The target is the PTS-dependent dihydroxyacetone kinase operon regulator, a sigma-54 dependent transcriptional regulator from Enterobacteriaceae.

Target sequence: MACPVEQTTAADLPLTLAIAREVGNLLLTDSLLAETNRHLNQLNALLESMDDGVISWDEQGNLQFINAQAARVLRLDATASQGRAITELLTLPAVLQQAIKQAHPLKHVEATFESQHQFIDAVITLKPIIETQGTSFICCSILWNRCGS

Starting minibinder, 76 residues: SSPEELLEYLSSLAKPLMEVFEAAKEALREVEEFADEYGEGDDEVIAEIREYIAILKKDYSQLEAIKGVIEIRIDA

Modelled complex:
Amino acid sequence: MACPVEQTTAADLPLTLAIAREVGNLLLTDSLLAETNRHLNQLNALLESMDDGVISWDEQGNLQFINAQAARVLRLDATASQGRAITELLTLPAVLQQAIKQAHPLKHVEATFESQHQFIDAVITLKPIIETQGTSFICCSILWNRCGS
Amino acid sequence: SSPEELLEYLSSLAKPLMEVFEAAKEALREVEEFADEYGEGDDEVIAEIREYIAILKKDYSQLEAIKGVIEIRIDA
Repeated sequence: MACPVEQTTAADLPLTLAIAREVGNLLLTDSLLAETNRHLNQLNALLESMDDGVISWDEQGNLQFINAQAARVLRLDATASQGRAITELLTLPAVLQQAIKQAHPLKHVEATFESQHQFIDAVITLKPIIETQGTSFICCSILWNRCGS
Repeated sequence: SSPEELLEYLSSLAKPLMEVFEAAKEALREVEEFADEYGEGDDEVIAEIREYIAILKKDYSQLEAIKGVIEIRIDA
């Protein structure tokens, strides 16, 4: 039983060409991604050794990335916290909640977080990343942090 | 090198990475539109493109996080 010739005809060609073009574009950028990842891994290892905390969440409010320093200070398990809503993990200070709502950056702002019934003071920088699907956030802090802990 | 030079270097990586990310999203949109128009789809190819987009987003977010930490250090 032979397949009709039209299954390999003009209707197949435009889709096949579009897919091939887009796969080719992705392959052309693959070496850039590999080189960038090597540099990011080296820099990330350095940042994990520093006292700065980093936490980020996506446009849906779910945790995207947390480094070891932020996890330790905020008393969060980095593995168990992945993908969970940031508002389930922390009580965010009002200045941060307002900035998130307005997609407004914060730079060197004093803020107090509440985690597990403890208050944690920090100097934070909030960086909105505006994308076509919404706004995600990166919050970086120099946590003075351990007063009262 | 200085923290300002490191920021400039990281920005030189971030710009092409964002461009690749946006291009990958446009590629997915085009493939999905072709699949809708011709009633044909290659779900395996579409899934591969989606996975690639997820990797790009993760890498970009990580790069911007590193930049954010450096910016705090400069202003400290």

All structures and effects on binding described here were predicted by computer, not measured.

## Mutant 1: F34G and D59L

F34G removed an aromatic ring from binder helix 1, and D59L replaced an acid with a hydrophobic side chain in helix 2. The starting design, which served as the first reference, had no reliable placement on the target, so neither old residue had identifiable partners. The pair was computed to be roughly neutral, and the reference stayed. The mutant could not be placed reliably either.

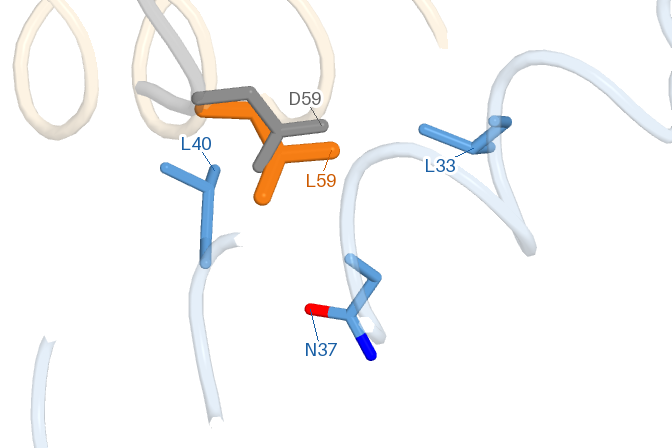
Binder mutation D59L, with the old side chain in gray, the new one in orange, and target residues L33, N37 and L40 in blue. Each close-up shows one of several predicted models, with close polar atoms joined by dashes; the discussion ignores those that don't recur across predictions.

## Mutant 2: A27K and G68W

Two small binder residues without assignable contacts were enlarged, by A27K in helix 1 and G68W in helix 2. Predicted stability stayed about the same, and neither mutation was kept. Adding a charge and a large ring left the binding mode uncertain.

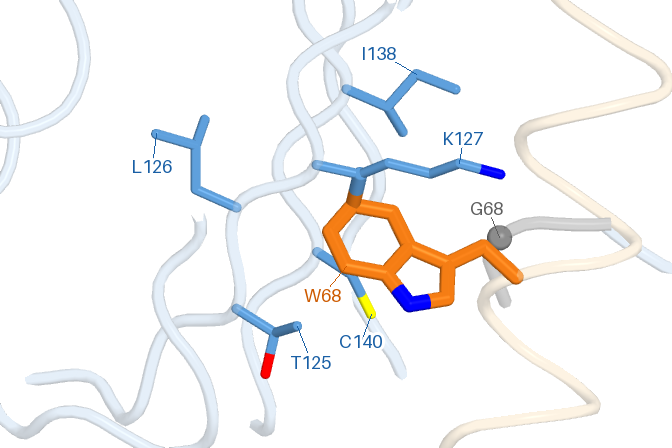
Binder mutation G68W, shown with target residues T125, K127, I138 and C140.

## Mutant 3: K67E

K67E reversed the charge of a binder helix 2 lysine whose partners were unknown. It was predicted to destabilize the complex and was dropped. Without a dependable structure, the loss could not be traced to any particular interaction.

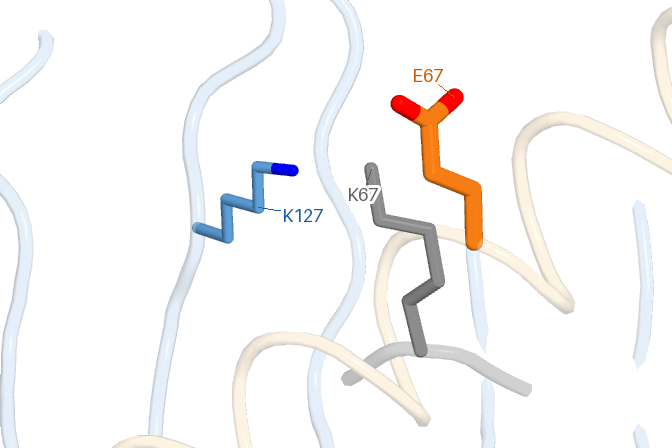
Binder mutation K67E, shown with target residue K127.

## Mutant 4: L17V and K67F

L17V shortened a hydrophobic side chain in binder helix 1, while K67F made the helix 2 lysine aromatic. Again, the old residues had no defined contacts. The combination was computed to be unfavorable, leaving the reference unchanged. The mutant's placement was also uncertain. Both mutants lacking binder K67 had lost ground, which hinted that the lysine was useful, although L17V could have been responsible here.

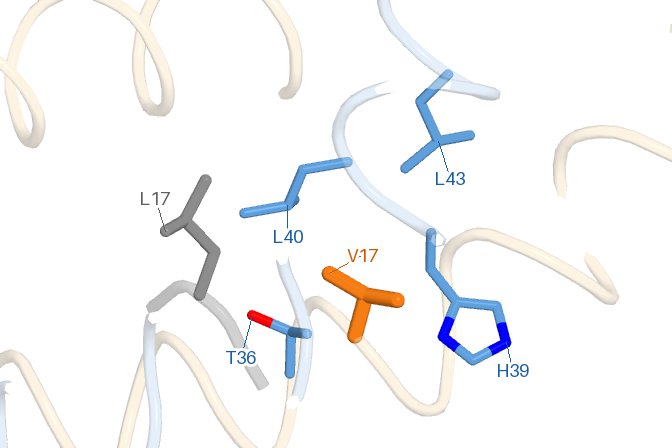
Binder mutation L17V with target residues T36, H39, L40 and L43, the old binder superimposed on the new pose.

## Mutant 5: K57M and V69R

In binder helix 2, K57M removed a positive charge and V69R introduced one, both at positions with no established partners. The mutations made no appreciable predicted difference and were set aside. No trustworthy interface emerged to interpret.

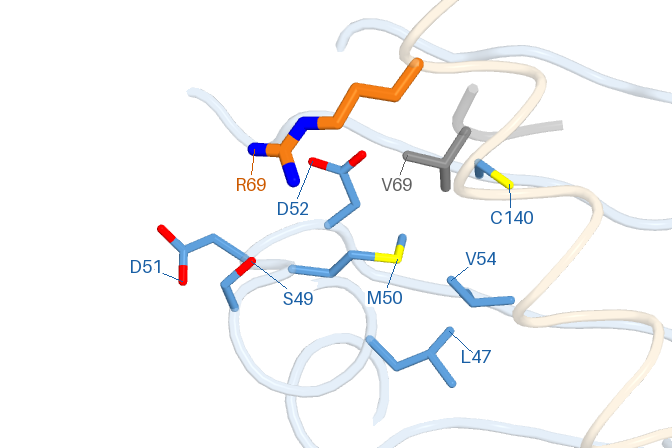
Binder mutation V69R, shown with target residues L47, M50, D52, V54 and C140.

## Mutant 6: Y60G and A76I

Y60G stripped a ring from binder helix 2, and A76I enlarged the last residue, in the terminal loop. Neither old residue could be assigned a target contact. The computed effect was about neutral, so the starting design remained the reference. How this mutant might sit on the target was equally unclear.

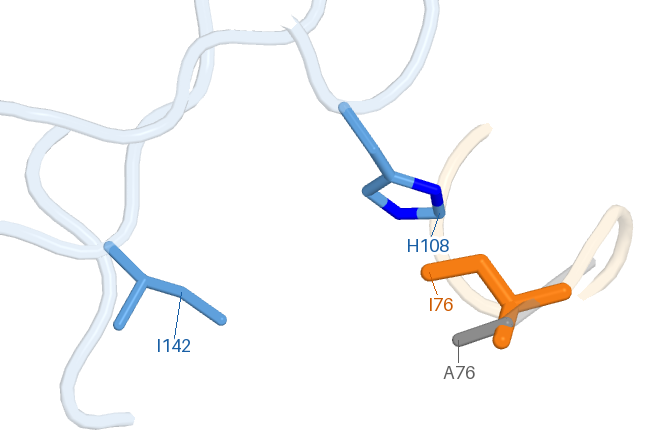
Binder mutation A76I, shown with target residues H108 and I142.

## Mutant 7: L10A and L56T

Two binder leucines with undetermined contacts were made smaller, by L10A in helix 1 and L56T in helix 2. Together they were predicted to stabilize the complex, and this mutant became the reference.

The binder now had a defined position, in which its A10 only grazed target L43 and its T56 rested against target L33. Trimming bulk may have let the helices settle onto the target, but neither mutation was tested alone.

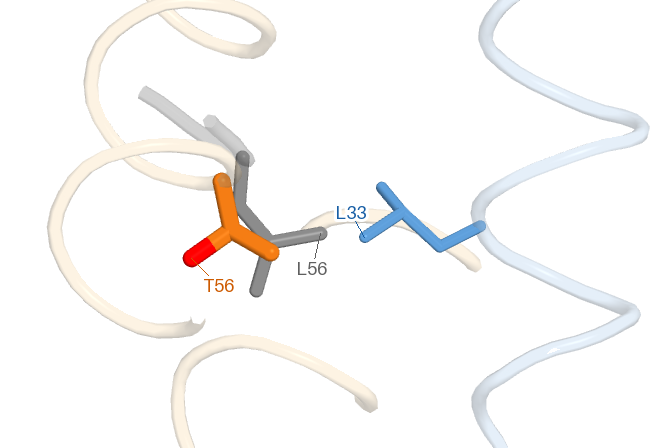
Binder mutation L56T, shown with target residue L33.

## Mutant 8: V69W

V69W put a large ring late in binder helix 2, where the valine had touched target L47 and V54. The mutation was computed to be strongly favorable and was carried into the new reference.

W69 kept both partners, reached target L46, M50, D52 and C140, and hydrogen-bonded to D52. Elsewhere, binder L6 gained target L43 and L46, and binder V20 gained target L33, while binder I66 lost target L47. Tryptophan probably suited this site because its broad ring could cover a mostly hydrophobic patch while offering an NH to the acid. Arginine, which lacks that nonpolar surface, had brought no gain here in mutant 5, though alongside another mutation and in an earlier background.

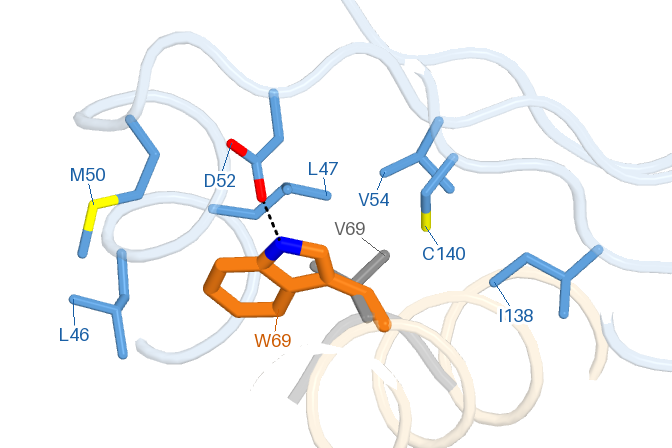
Binder mutation V69W, shown with target residues L46, L47, M50, D52, V54 and C140.

## Mutant 9: E30R and A35F

E30R and A35F both lay in binder helix 1. The glutamate had pressed against target E22, another negative charge, and the alanine had no consistent partner. This pair was predicted to stabilize the complex, and both mutations joined the reference.

R30 formed a salt bridge with target E22, despite lying near the positive target R21, and F35 settled against target I19. Binder V20, A24 and V31 also picked up target T29, L26 and I19, respectively. Turning repulsion into attraction and covering a hydrophobic side chain were both plausible benefits, but their shares could not be separated.

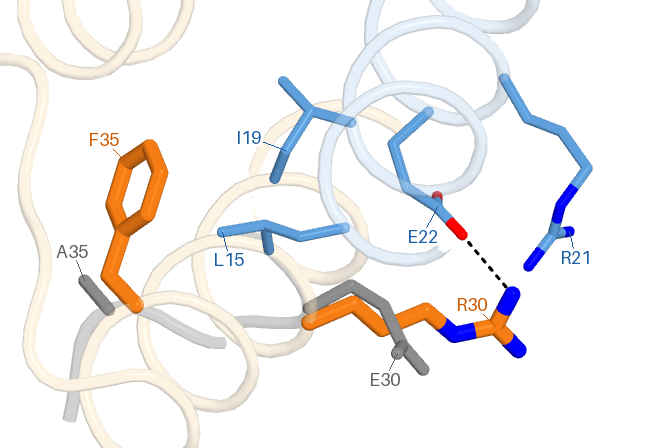
Binder mutations E30R and A35F with target residues L15, I19, R21 and E22, the old binder superimposed on the new pose.

## Mutant 10: L6K and L63S

L6K placed a charge in binder helix 1, where leucine had contacted target L43 and L46. L63S put a small polar residue in helix 2, where leucine had met target L40. The result was computed to be highly unfavorable, and the mutant was discarded.

K6 exchanged its hydrophobic contacts for a hydrogen bond to target S49, while S63 still touched target L40. The binder shifted, so that its Y9 and L13 found new packing partners but Y9 lost its hydrogen bonds to target H39 and Q42. Polar side chains were probably poor companions for this leucine-rich surface, though either mutation could have dominated.

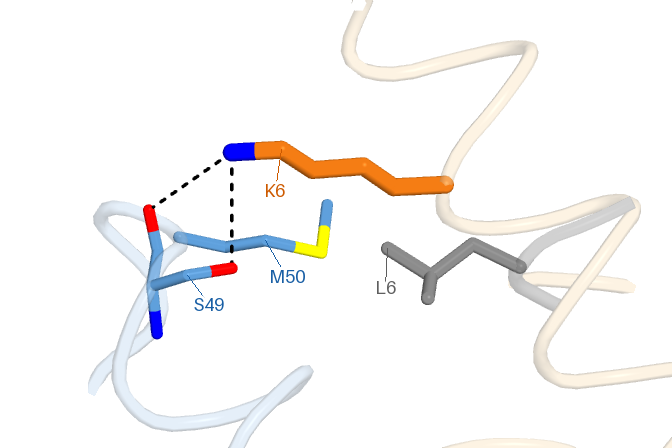
Binder mutation L6K with target residues S49 and M50, the old binder superimposed on the new pose.

## Mutant 11: F35Y and I66R

F35Y added a hydroxyl to the binder helix 1 ring that lay on target I19. I66R replaced a helix 2 isoleucine that touched target L43 and N44. These mutations were predicted to destabilize the complex severely, so the reference held.

Y35 made no lasting target contact. R66 kept the old partners, added target L47 and F65, and hydrogen-bonded to target N44, but binder L6, Y9 and L13 each lost packing. Burying a charge among hydrophobic residues may have cost more than the added contacts returned, and releasing target I19 may also have contributed.

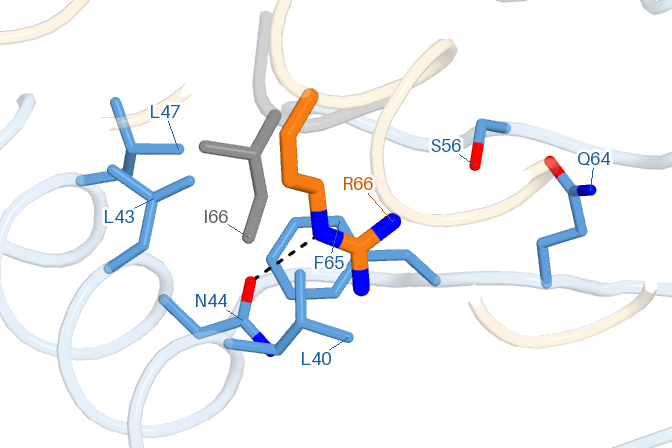
Binder mutation I66R, shown with target residues L43, N44, L47 and F65.

## Mutant 12: Y38L and W69Y

Y38L replaced a binder helix 1 tyrosine resting on target L15. W69Y shrank the helix 2 ring that spanned target L46, L47, M50, D52, V54 and C140. The pair was computed to be unfavorable and was not retained.

L38 kept target L15 and added target D12. Y69 preserved the hydrogen bond to target D52 and most of the packing, but no longer reached target L46. This suggested that tryptophan's size mattered beyond its hydrogen bond, although an effect of Y38L could not be excluded.

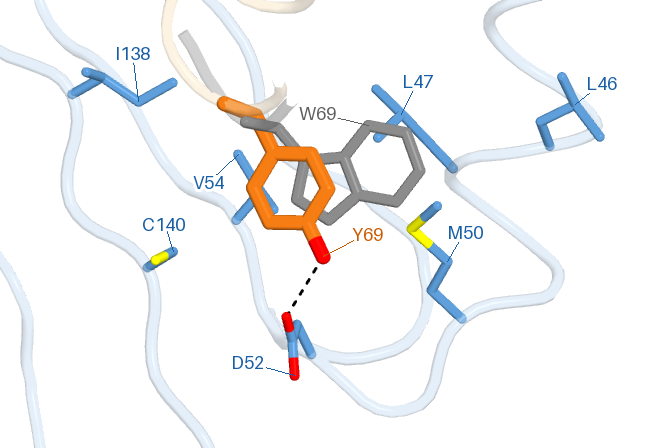
Binder mutation W69Y, shown with target residues L46, L47, M50, D52, V54 and C140.

## Mutant 13: P16R and A65S

P16R replaced a binder helix 1 proline nestled against target L32 and T36, and A65S added a hydroxyl to a helix 2 alanine facing target F65. A large destabilization was predicted, and both were rejected.

R16 found no stable partner. S65 kept target F65 and gained hydrogen bonds to target S56 and Q64, but binder Y9 lost its hydrogen bond to target Q42, and binder L13 lost target T36 and L40. Proline is usually unwelcome in a helix, yet its compact ring may have fitted here. New hydrogen bonds need not compensate for lost packing, since they replace bonds to water.

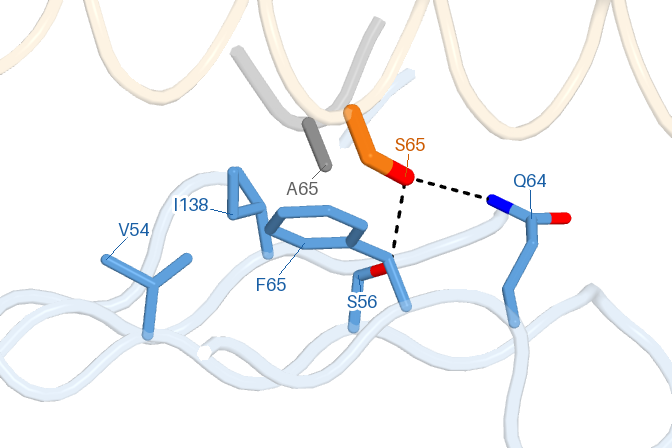
Binder mutation A65S, shown with target residues S56, Q64 and F65.

## Mutant 14: D59N

D59N neutralized a binder helix 2 aspartate lying against target L40, with little change of shape. It was computed to be very unfavorable, and the aspartate stayed.

N59 still touched target L40. Binder Y52 and T56 gained contacts, whereas binder L13, V20 and A24 lost target L40, L33 and L26, respectively. The local contacts did not explain so large a penalty, which may have involved looser seating of helix 1. Mutant 1 had lost this charge without apparent cost, but had no defined interface to disturb.

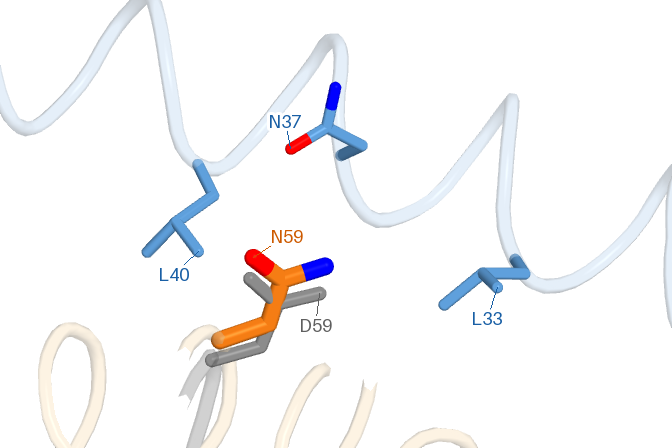
Binder mutation D59N, shown with target residues L33, N37 and L40.

## Mutant 15: I49L and I72M

I49L and I72M exchanged two binder helix 2 isoleucines for other hydrophobic residues. The first had contacted target L26, and the second target T125, K127 and C140. The mutant was predicted to destabilize the complex greatly and went no further.

L49 only brushed target L26, while M72 kept the old partners and added target I138. Despite some gains elsewhere, binder A24 lost target L26, and binder F34 and V45 lost target I19. Isoleucine's branched shape probably mattered at one or both positions.

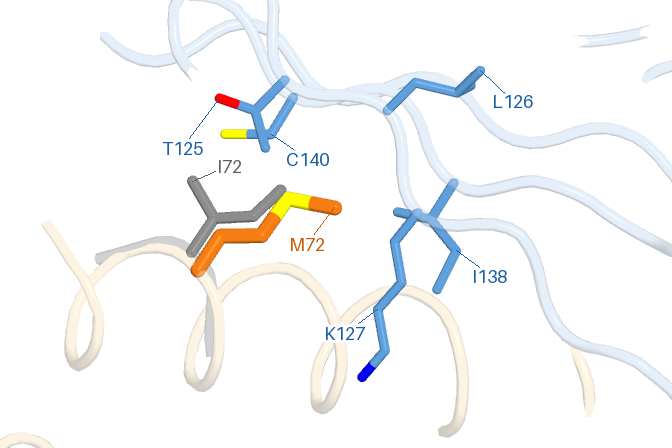
Binder mutation I72M, shown with target residues T125, K127, I138 and C140.

## Mutant 16: A10V and L13E

In binder helix 1, A10V enlarged the alanine that skimmed target L43, and L13E put an acid where leucine had lain against target T36, H39 and L40. The combination was computed to be strongly unfavorable, and the reference was kept.

The binder could no longer be placed reliably. Glutamate was probably costly to bury at position 13. Valine may also have restored crowding at position 10, where the starting design had carried leucine.

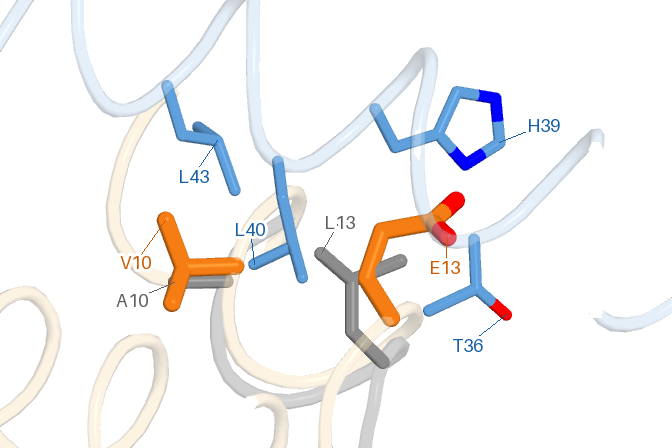
Binder mutations L13E and A10V, shown with target residues T36, H39, L40 and L43.

## The final design

Mutant 9 was the best design overall, carrying L10A, E30R, A35F, L56T and V69W. Its complex was predicted to be far more stable than that of the starting design, with a confidently modelled interface.

Final sequence: SSPEELLEYASSLAKPLMEVFEAAKEALRRVEEFFDEYGEGDDEVIAEIREYIAITKKDYSQLEAIKGWIEIRIDA

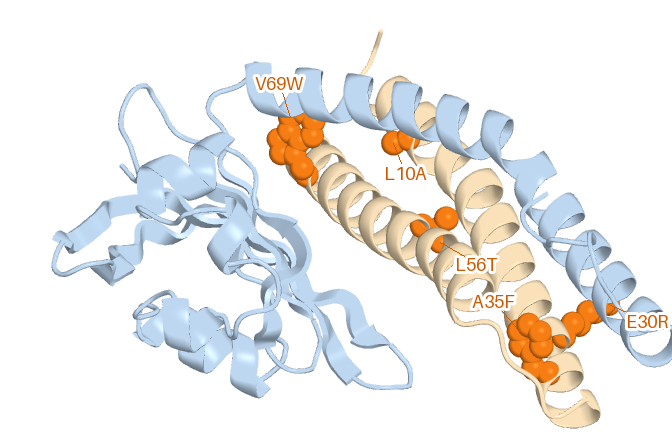
The whole final complex, with the target in pale blue, the binder in pale orange, and side chains that differ from the start as orange spheres.

## What the predictions favored

The predictions favored two binder helices covering a long, largely hydrophobic target surface. The clearest preference was for tryptophan at binder position 69, spanning the patch around target L46, L47 and V54 and hydrogen-bonding to target D52. Aspartate was also strongly preferred to asparagine at binder position 59, for unclear reasons.

The other preferences came from paired mutations and were less certain. Binder L6, L13, P16, L63 and I66 supplied nonpolar packing along target L32 to L46, with smaller residues than leucine favored at binder positions 10 and 56. Phenylalanine at binder position 35 suited target I19, arginine at 30 complemented target E22, and isoleucine served well at 49 and 72. Binder Y9, Y52 and Q62 added hydrogen bonds, and binder E71 and R73 formed salt bridges with target K127 and D52, though none of these was mutated.

The predictions argued against putting charges into the binder's hydrophobic contacts at 6, 13, 16 or 66, shrinking the ring at 69, or giving up close packing for extra hydrogen bonds.